Student: The target is the FKBP-type PPIase domain of trigger factor 2 from Desulfitobacterium hafniense: GDTVTVDYDCELDGTKFEPVVDYKALLDDSSDTMGFEGQLEGAQKGDILDIKKVLPHDHPQPQIAGKTACFKVTVKKVERIEIL

The starting nanobody, numbered sequentially along its chain, is: EVQLVESGGRLVRTGGSLRLSCAASGYTSSTYSMGWFRQAPGKEREVVAAIRSSGGSTWYADSVKGRFTISRDNAKNTVYLQMNSLKPEDTAVYYCARILAFARGSPELPIVDYWGQGTQVTVSS

In silico complex, binder last:
Amino acid sequence: GDTVTVDYDCELDGTKFEPVVDYKALLDDSSDTMGFEGQLEGAQKGDILDIKKVLPHDHPQPQIAGKTACFKVTVKKVERIEIL
Amino acid sequence: EVQLVESGGRLVRTGGSLRLSCAASGYTSSTYSMGWFRQAPGKEREVVAAIRSSGGSTWYADSVKGRFTISRDNAKNTVYLQMNSLKPEDTAVYYCARILAFARGSPELPIVDYWGQGTQVTVSS
Repeated sequence: GDTVTVDYDCELDGTKFEPVVDYKALLDDSSDTMGFEGQLEGAQKGDILDIKKVLPHDHPQPQIAGKTACFKVTVKKVERIEIL
Repeated sequence: EVQLVESGGRLVRTGGSLRLSCAASGYTSSTYSMGWFRQAPGKEREVVAAIRSSGGSTWYADSVKGRFTISRDNAKNTVYLQMNSLKPEDTAVYYCARILAFARGSPELPIVDYWGQGTQVTVSS
């Protein structure tokens, strides 16, 4: 699978989270999570994506259960392994 | 698929030491912040230690600071929790977690996208 390098910011019901810089996501079916790796399929350098995820009501962290996490993602790099 | 598999939980005496391991598969664990959480029966799951992807900086809950050490071995795709000077109140199921983000000013409020199945730690008097 491709490797996608992104920066992202996250908010959860108005609470701001620390920005993440140079996050490297591996795009394949096994990376499909509550996060946003599965939603980066087809992304291109320079894309700015607004990704929303509703967290499960039975999430073991009660401060965030059932809340909507909002990610603003900037795609910086898309890398593909080339076979010579 | 992402999998987190904890091991090393067992019965130990007060004052004892224990090392937990979290083997990660389906991704490169060094590219994520990782954490250890614990949950005693009837209590909320709480973060006890975290290690950031960027720079590898660590954070500890006040209840474990000076006693617990989080570390990682990137060659083995594994995160560790060294627990020293164990107390009966450390008794809990310990969970490894992959962390997407930490709240600004509140590192005890991480967003977790994957949990392990947990490993039981029991500290007897």

Tutor: Every structure and binding outcome here is a prediction from a modelled interface, not a measurement.

Student: Would the nanobody swaps A103F and I111Y disrupt binding?

Tutor: Yes, predicted binding suffers. Both original CDR3 residues rest against target F17, and the variant has no reliable placement. Two added rings may crowd that spot, though neither can be blamed alone.

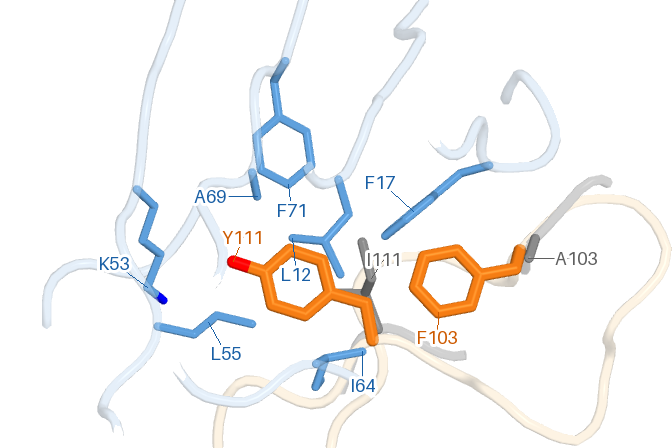
A103F and I111Y near target F17, L55 and F71, with old side chains gray, new ones orange and target residues blue. Throughout, dashed lines are the polar contacts of just the one model drawn; the discussion ignores those that don't recur across predictions.

Student: Do R52I, A101R and R104T give better affinity than the parent, our best design so far?

Tutor: No, far poorer predicted affinity. In the parent, R52 in CDR2 forms a salt bridge with target E18, while in CDR3 A101 touches target F17 and R104 lies along target K16 to P19. The variant cannot be placed with confidence, so the cause is uncertain.

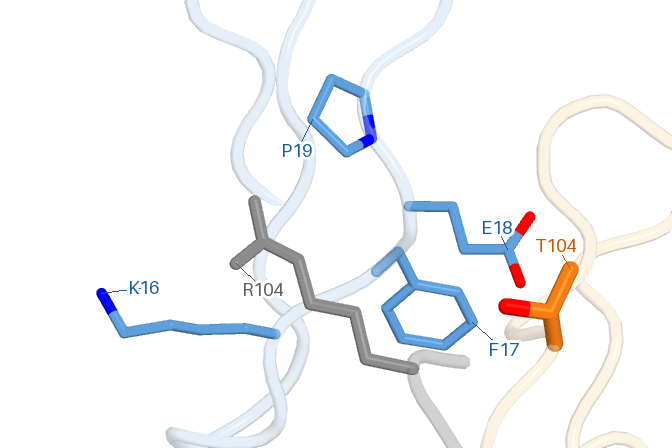
R104T, laid onto the parent's pose, beside target K16, F17, E18 and P19.

Student: In what direction, if any, would R52G alone move binding?

Tutor: Predicted binding stays about level, so the parent is kept. Glycine gives up the salt bridge to target E18, which suggests that this charge pair adds little.

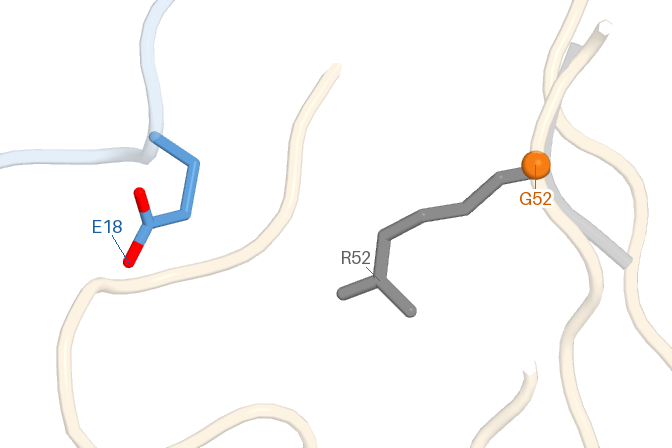
R52G beside target E18.

Student: Would L100Y bind less well than the parent?

Tutor: Yes, less well in the model. L100 in CDR3 hydrogen-bonds through its backbone to target Y8 and leans on target F71. With tyrosine, no dependable pose emerges; its rigid, polar-tipped ring may fit this aromatic patch poorly.

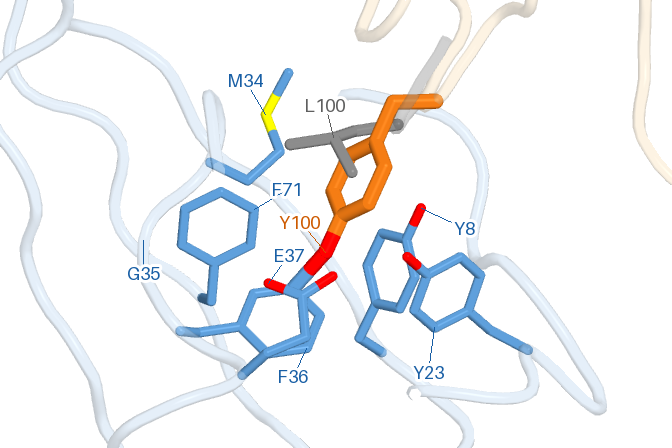
L100Y among target Y8, F36 and F71.

Student: Would T31Y with A103F disrupt binding?

Tutor: Yes, binding is expected to weaken. T31 in CDR1 only grazes target Y23 and K24, A103 meets target F17, and the variant's position is uncertain. A103F is now shared by two setbacks, which is suggestive but doesn't isolate it.

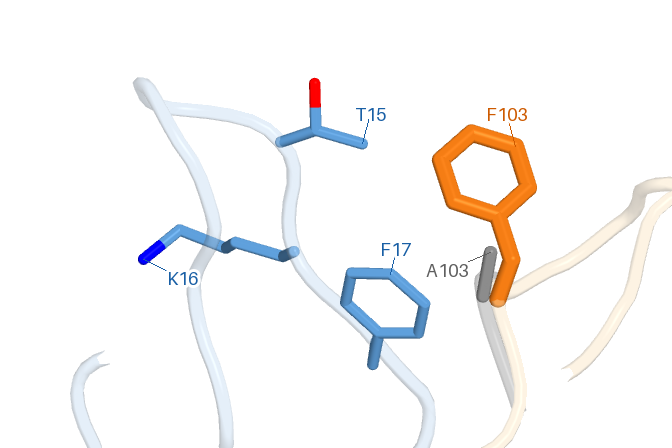
A103F near target T15, K16 and F17.

Student: Do A101Y, A103M and Y114L improve affinity?

Tutor: No, computed affinity is far poorer, with no trustworthy pose. Y114 in CDR3 has no lasting contact in the parent, whereas both alanines touch target F17, so crowding around that ring is the likelier explanation.

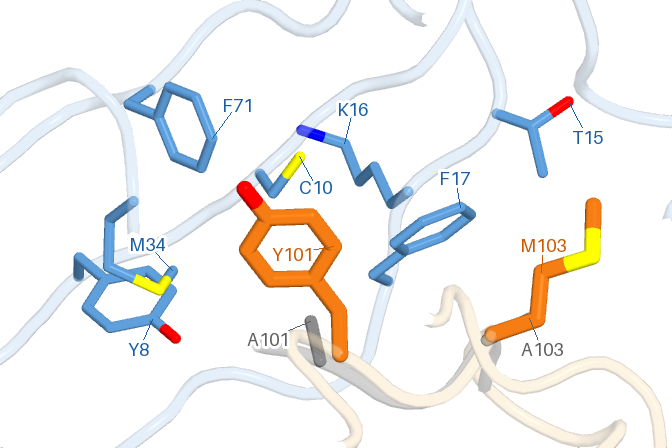
A101Y and A103M near target Y8, C10 and F17.

Student: Which way would R104W with V112I move binding?

Tutor: Upward in the prediction, making this the new parent. W104 loses arginine's backbone pairing with target K16 but still covers target F17, E18 and P19. Further along CDR3, valine only brushes target H59 and Q61, while the slightly larger I112 nestles against target H59 and P60 and bonds to H59 through its backbone. Either swap could be responsible.

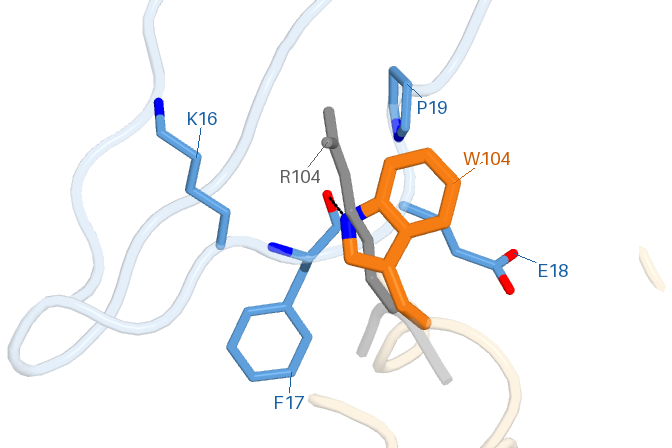
R104W beside target K16, F17, E18 and P19.

Student: Would a variant with L100M, W104M and I111V bind less well than this parent?

Tutor: Yes, it is predicted to. M100 keeps leucine's contacts and adds target F36, and V111 still meets target F17 and L55. M104 regains the backbone pairing with target K16 but leaves target F17 and P19. These mixed changes offer no clear explanation.

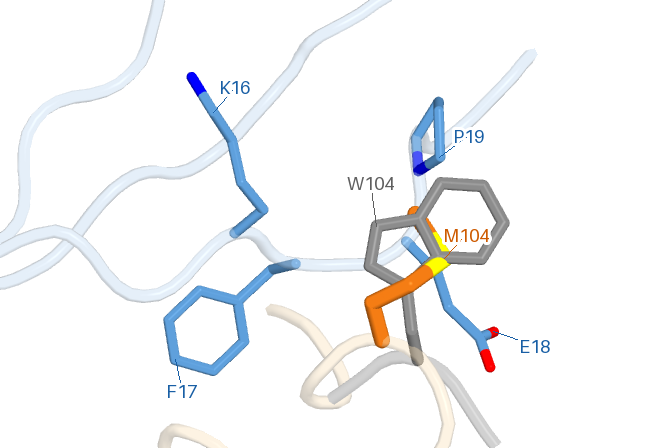
W104M beside target K16, F17, E18 and P19.

Student: Would T31Y, S53L and W104T disrupt binding?

Tutor: No, they enhance predicted binding, and all three carry forward. In CDR2, L53 reaches target Y23, offering that ring a hydrophobic partner where serine had no stable contact. T104 trades tryptophan's packing for hydrogen bonds to the backbone of target K16 and E18. Y31 stays against target K24 but loses a hydrogen bond there. The credit can't be divided, although Y31 and T104 evidently can work despite appearing in earlier losing rounds.

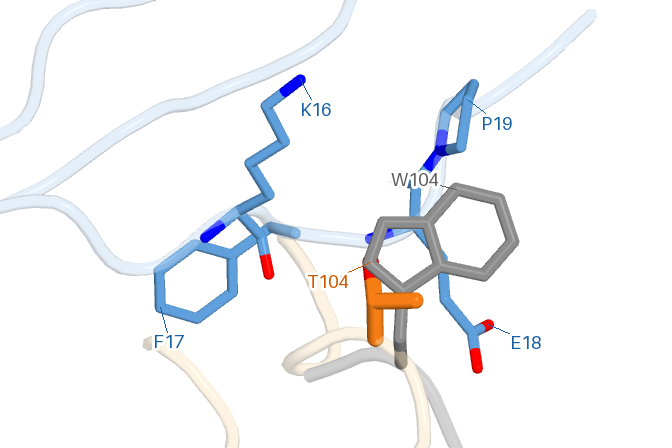
W104T beside target K16, F17, E18 and P19.

Student: Do Y31W, R52K and A103I give better affinity than the new parent?

Tutor: No, modelled affinity is far poorer. W31 still touches target K24, K52 keeps the bridge to target E18, and I103 meets target T15 as well as F17. Elsewhere, binder R45 and R98 lose hydrogen bonds to target D58 and Y23, respectively. Bulk at 103 might nudge the binder, but the contacts hardly explain so large a drop.

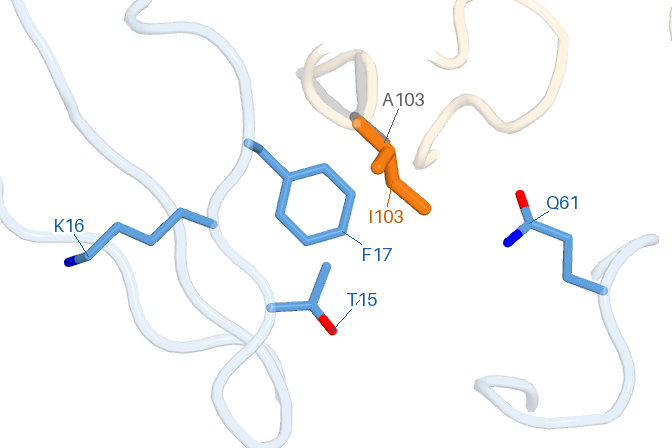
A103I near target T15, K16, F17 and Q61.

Student: In what direction would Y31M, I111W and I112T move binding?

Tutor: Downward, by prediction. W111 reaches beyond isoleucine's partners, target F17 and L55, into a hydrophobic patch including L12, I64 and F71. T112 exchanges packing on target H59 and P60 for contact with Q61, and M31 lets go of target K24. The binder shifts, and its framework residues F37 and R45 leave target P60. Filling one patch may come at the expense of the overall fit.

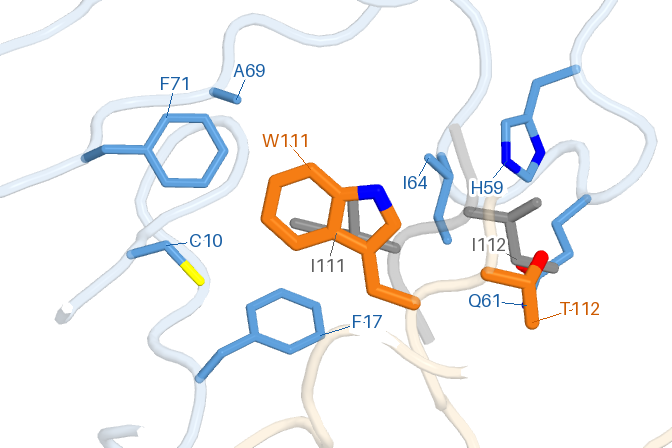
I111W and I112T among target F17, H59, Q61, I64 and F71.

Student: Would A103S bind less well than the parent?

Tutor: Yes, predicted binding is weaker. Serine touches target F17 just as alanine does, so no lost contact explains it. Perhaps the hydroxyl sheds water beside that ring without gaining a partner. Together with the bulkier swaps, this suggests that 103 should be both small and nonpolar.

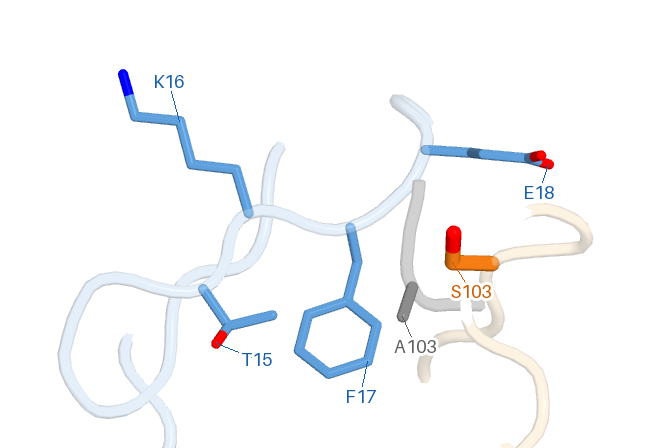
A103S near target T15, K16, F17 and E18.

Student: Would L109Q, P110S and I111Y disrupt binding?

Tutor: Yes, severely in the model. In the parent's CDR3, L109 touches target Q61, P110 skims the surface nearby, and I111 sits against target F17 and L55. The variant finds no convincing pose, possibly because three nonpolar side chains all acquire polar groups.

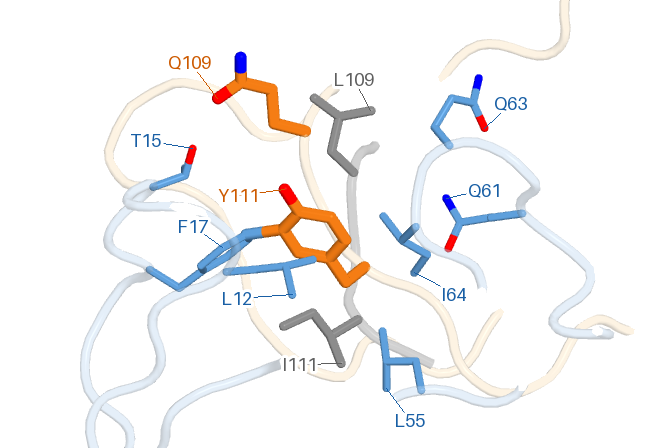
I111Y and L109Q near target F17, L55, Q61 and I64.

Student: Does Y31F give better affinity?

Tutor: No, predicted affinity is about equal, so tyrosine stays. Y31 lies against target K24, while phenylalanine makes only glancing contact with target D22 to K24. Neither the hydroxyl nor that packing seems to matter much.

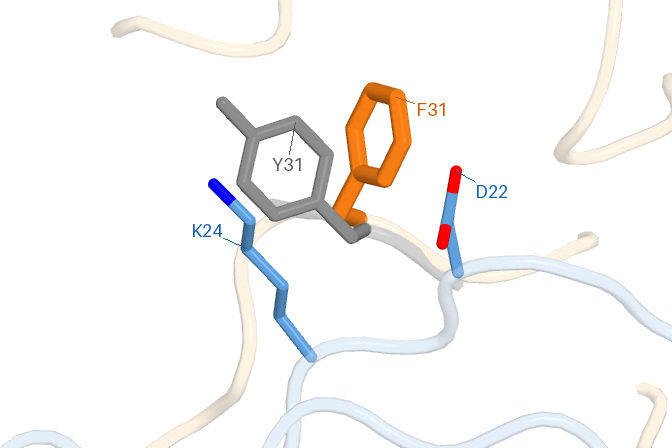
Y31F beside target D22 and K24.

Student: Which way, if any, would P110Q move binding?

Tutor: Sharply upward in the prediction, and this becomes the parent. Proline scarcely reaches target H59, Q61 and I64, whereas the backbone of Q110 hydrogen-bonds to H59 and Q61. Its neighbour L109 also settles onto target F17, Q63 and I64. Proline lacks a backbone NH and restricts the chain's shape, so the gain may owe more to removing it than to glutamine's side chain.

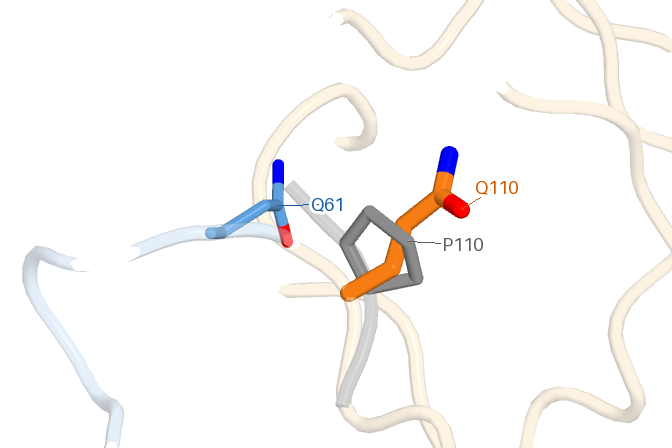
P110Q beside target Q61.

Student: Would Y32Q with A101Y bind less well than that parent?

Tutor: Yes, far less well by prediction. Y32 in CDR1 rests on target Y23, and A101 on target F17, but the variant has no credible placement. Losing a ring at 32, crowding at 101, or both could account for it.

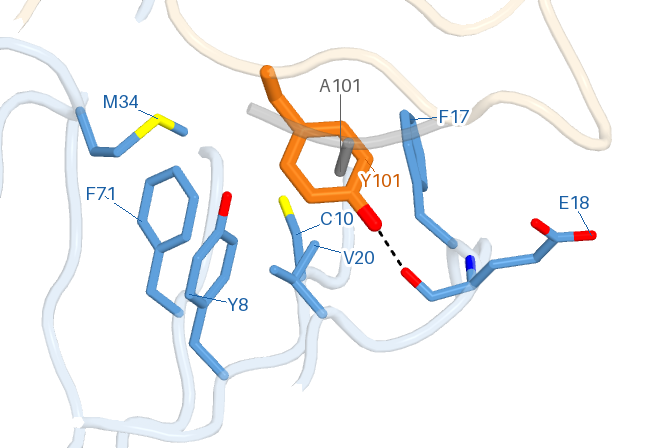
A101Y among target Y8, C10, F17 and F71.

Student: Would F102W, T104E and E108Q disrupt binding?

Tutor: Yes, computed binding weakens. These CDR3 positions keep their backbone bonds to target E18, K16 and Q61, respectively. However, W102 loses packing on target E18, and binder Y27 leaves target L26. E104 gives up threonine's additional hydrogen bonds and brings a negative charge beside target E18, which may repel it.

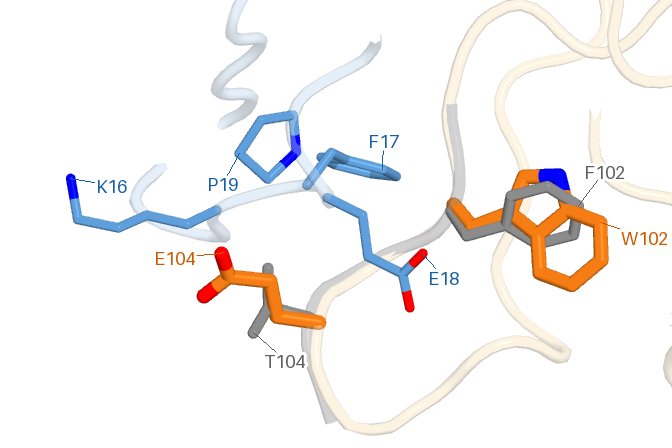
T104E and F102W beside target K16, F17, E18 and P19.

Student: Do Y27F, S29F and L100Y improve affinity?

Tutor: No, expected affinity is far poorer. In CDR1, F27 loses target L26, and F29 loses serine's faint touch on target K24. Y100 keeps target F36 and F71 and trades packing on K53 for Y8 and M34. Meanwhile binder L53 and R98 leave target Y23, and R98 loses its salt bridge to target E37. L100Y is unfavorable alone in the starting design, so it probably contributes.

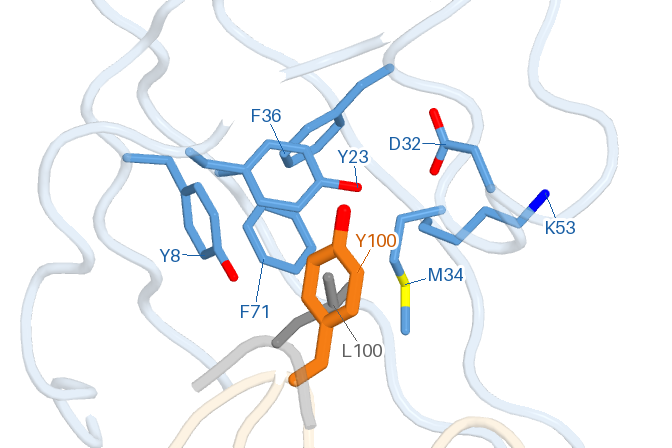
L100Y among target Y8, M34, F36, K53 and F71.

Student: In what direction would R98S with I112N move binding?

Tutor: Downward in the model. Serine at CDR3 position 98 loses arginine's hydrogen bond to target Y23 and salt bridge to target E37. N112 hydrogen-bonds to target H59 but lacks isoleucine's packing there and on P60. Either loss could matter.

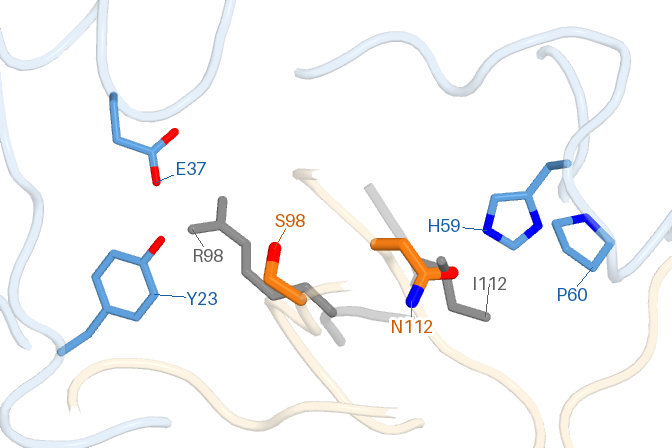
I112N and R98S near target Y23, E37, H59 and P60.

Student: Which design is best overall?

Tutor: The one carrying T31Y, S53L, R104T, P110Q and V112I, which has a confidently modelled interface and far better predicted binding than the start: EVQLVESGGRLVRTGGSLRLSCAASGYTSSYYSMGWFRQAPGKEREVVAAIRLSGGSTWYADSVKGRFTISRDNAKNTVYLQMNSLKPEDTAVYYCARILAFATGSPELQIIDYWGQGTQVTVSS

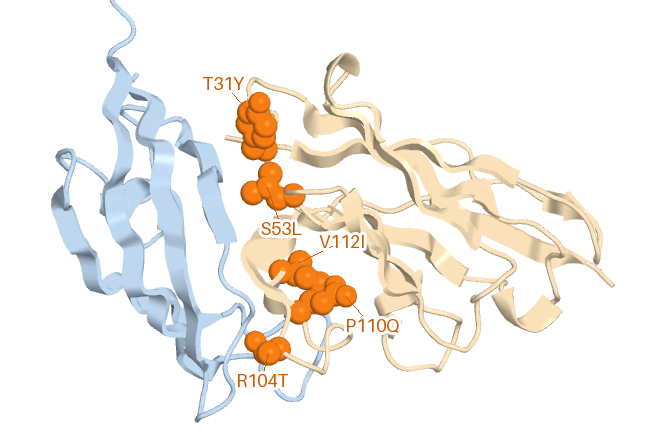
The whole final complex, with the target pale blue, the binder pale orange and side chains that differ from the start as orange spheres.

Student: What does this target want from a binder?

Tutor: The predictions favor a CDR3 that grips through its backbone: binder 100, 102 and 104 bond to target Y8, E18 and K16, while 108, 110 and 112 bond to the target loop holding H59 and Q61. Glutamine in place of proline at 110 is the clearest single gain.

They also favor modest nonpolar side chains on the target's aromatic surface, with leucine at 100 against target F36 and F71, and alanines at 101 and 103, leucine at 109 and isoleucine at 111 around target F17. Support for threonine at 104, isoleucine at 112, and binder Y32, L53 and R98 around target Y23 comes only from combined swaps. Binder framework residues F37, R45 and W115 complete the interface at target P60, while positions 31 and 52 look more forgiving.

The predictions argue against tyrosine at 100, serine at 103 and proline at 110 and, less directly, against bulky residues at 101, 103 or 111, even when they touch more of the target.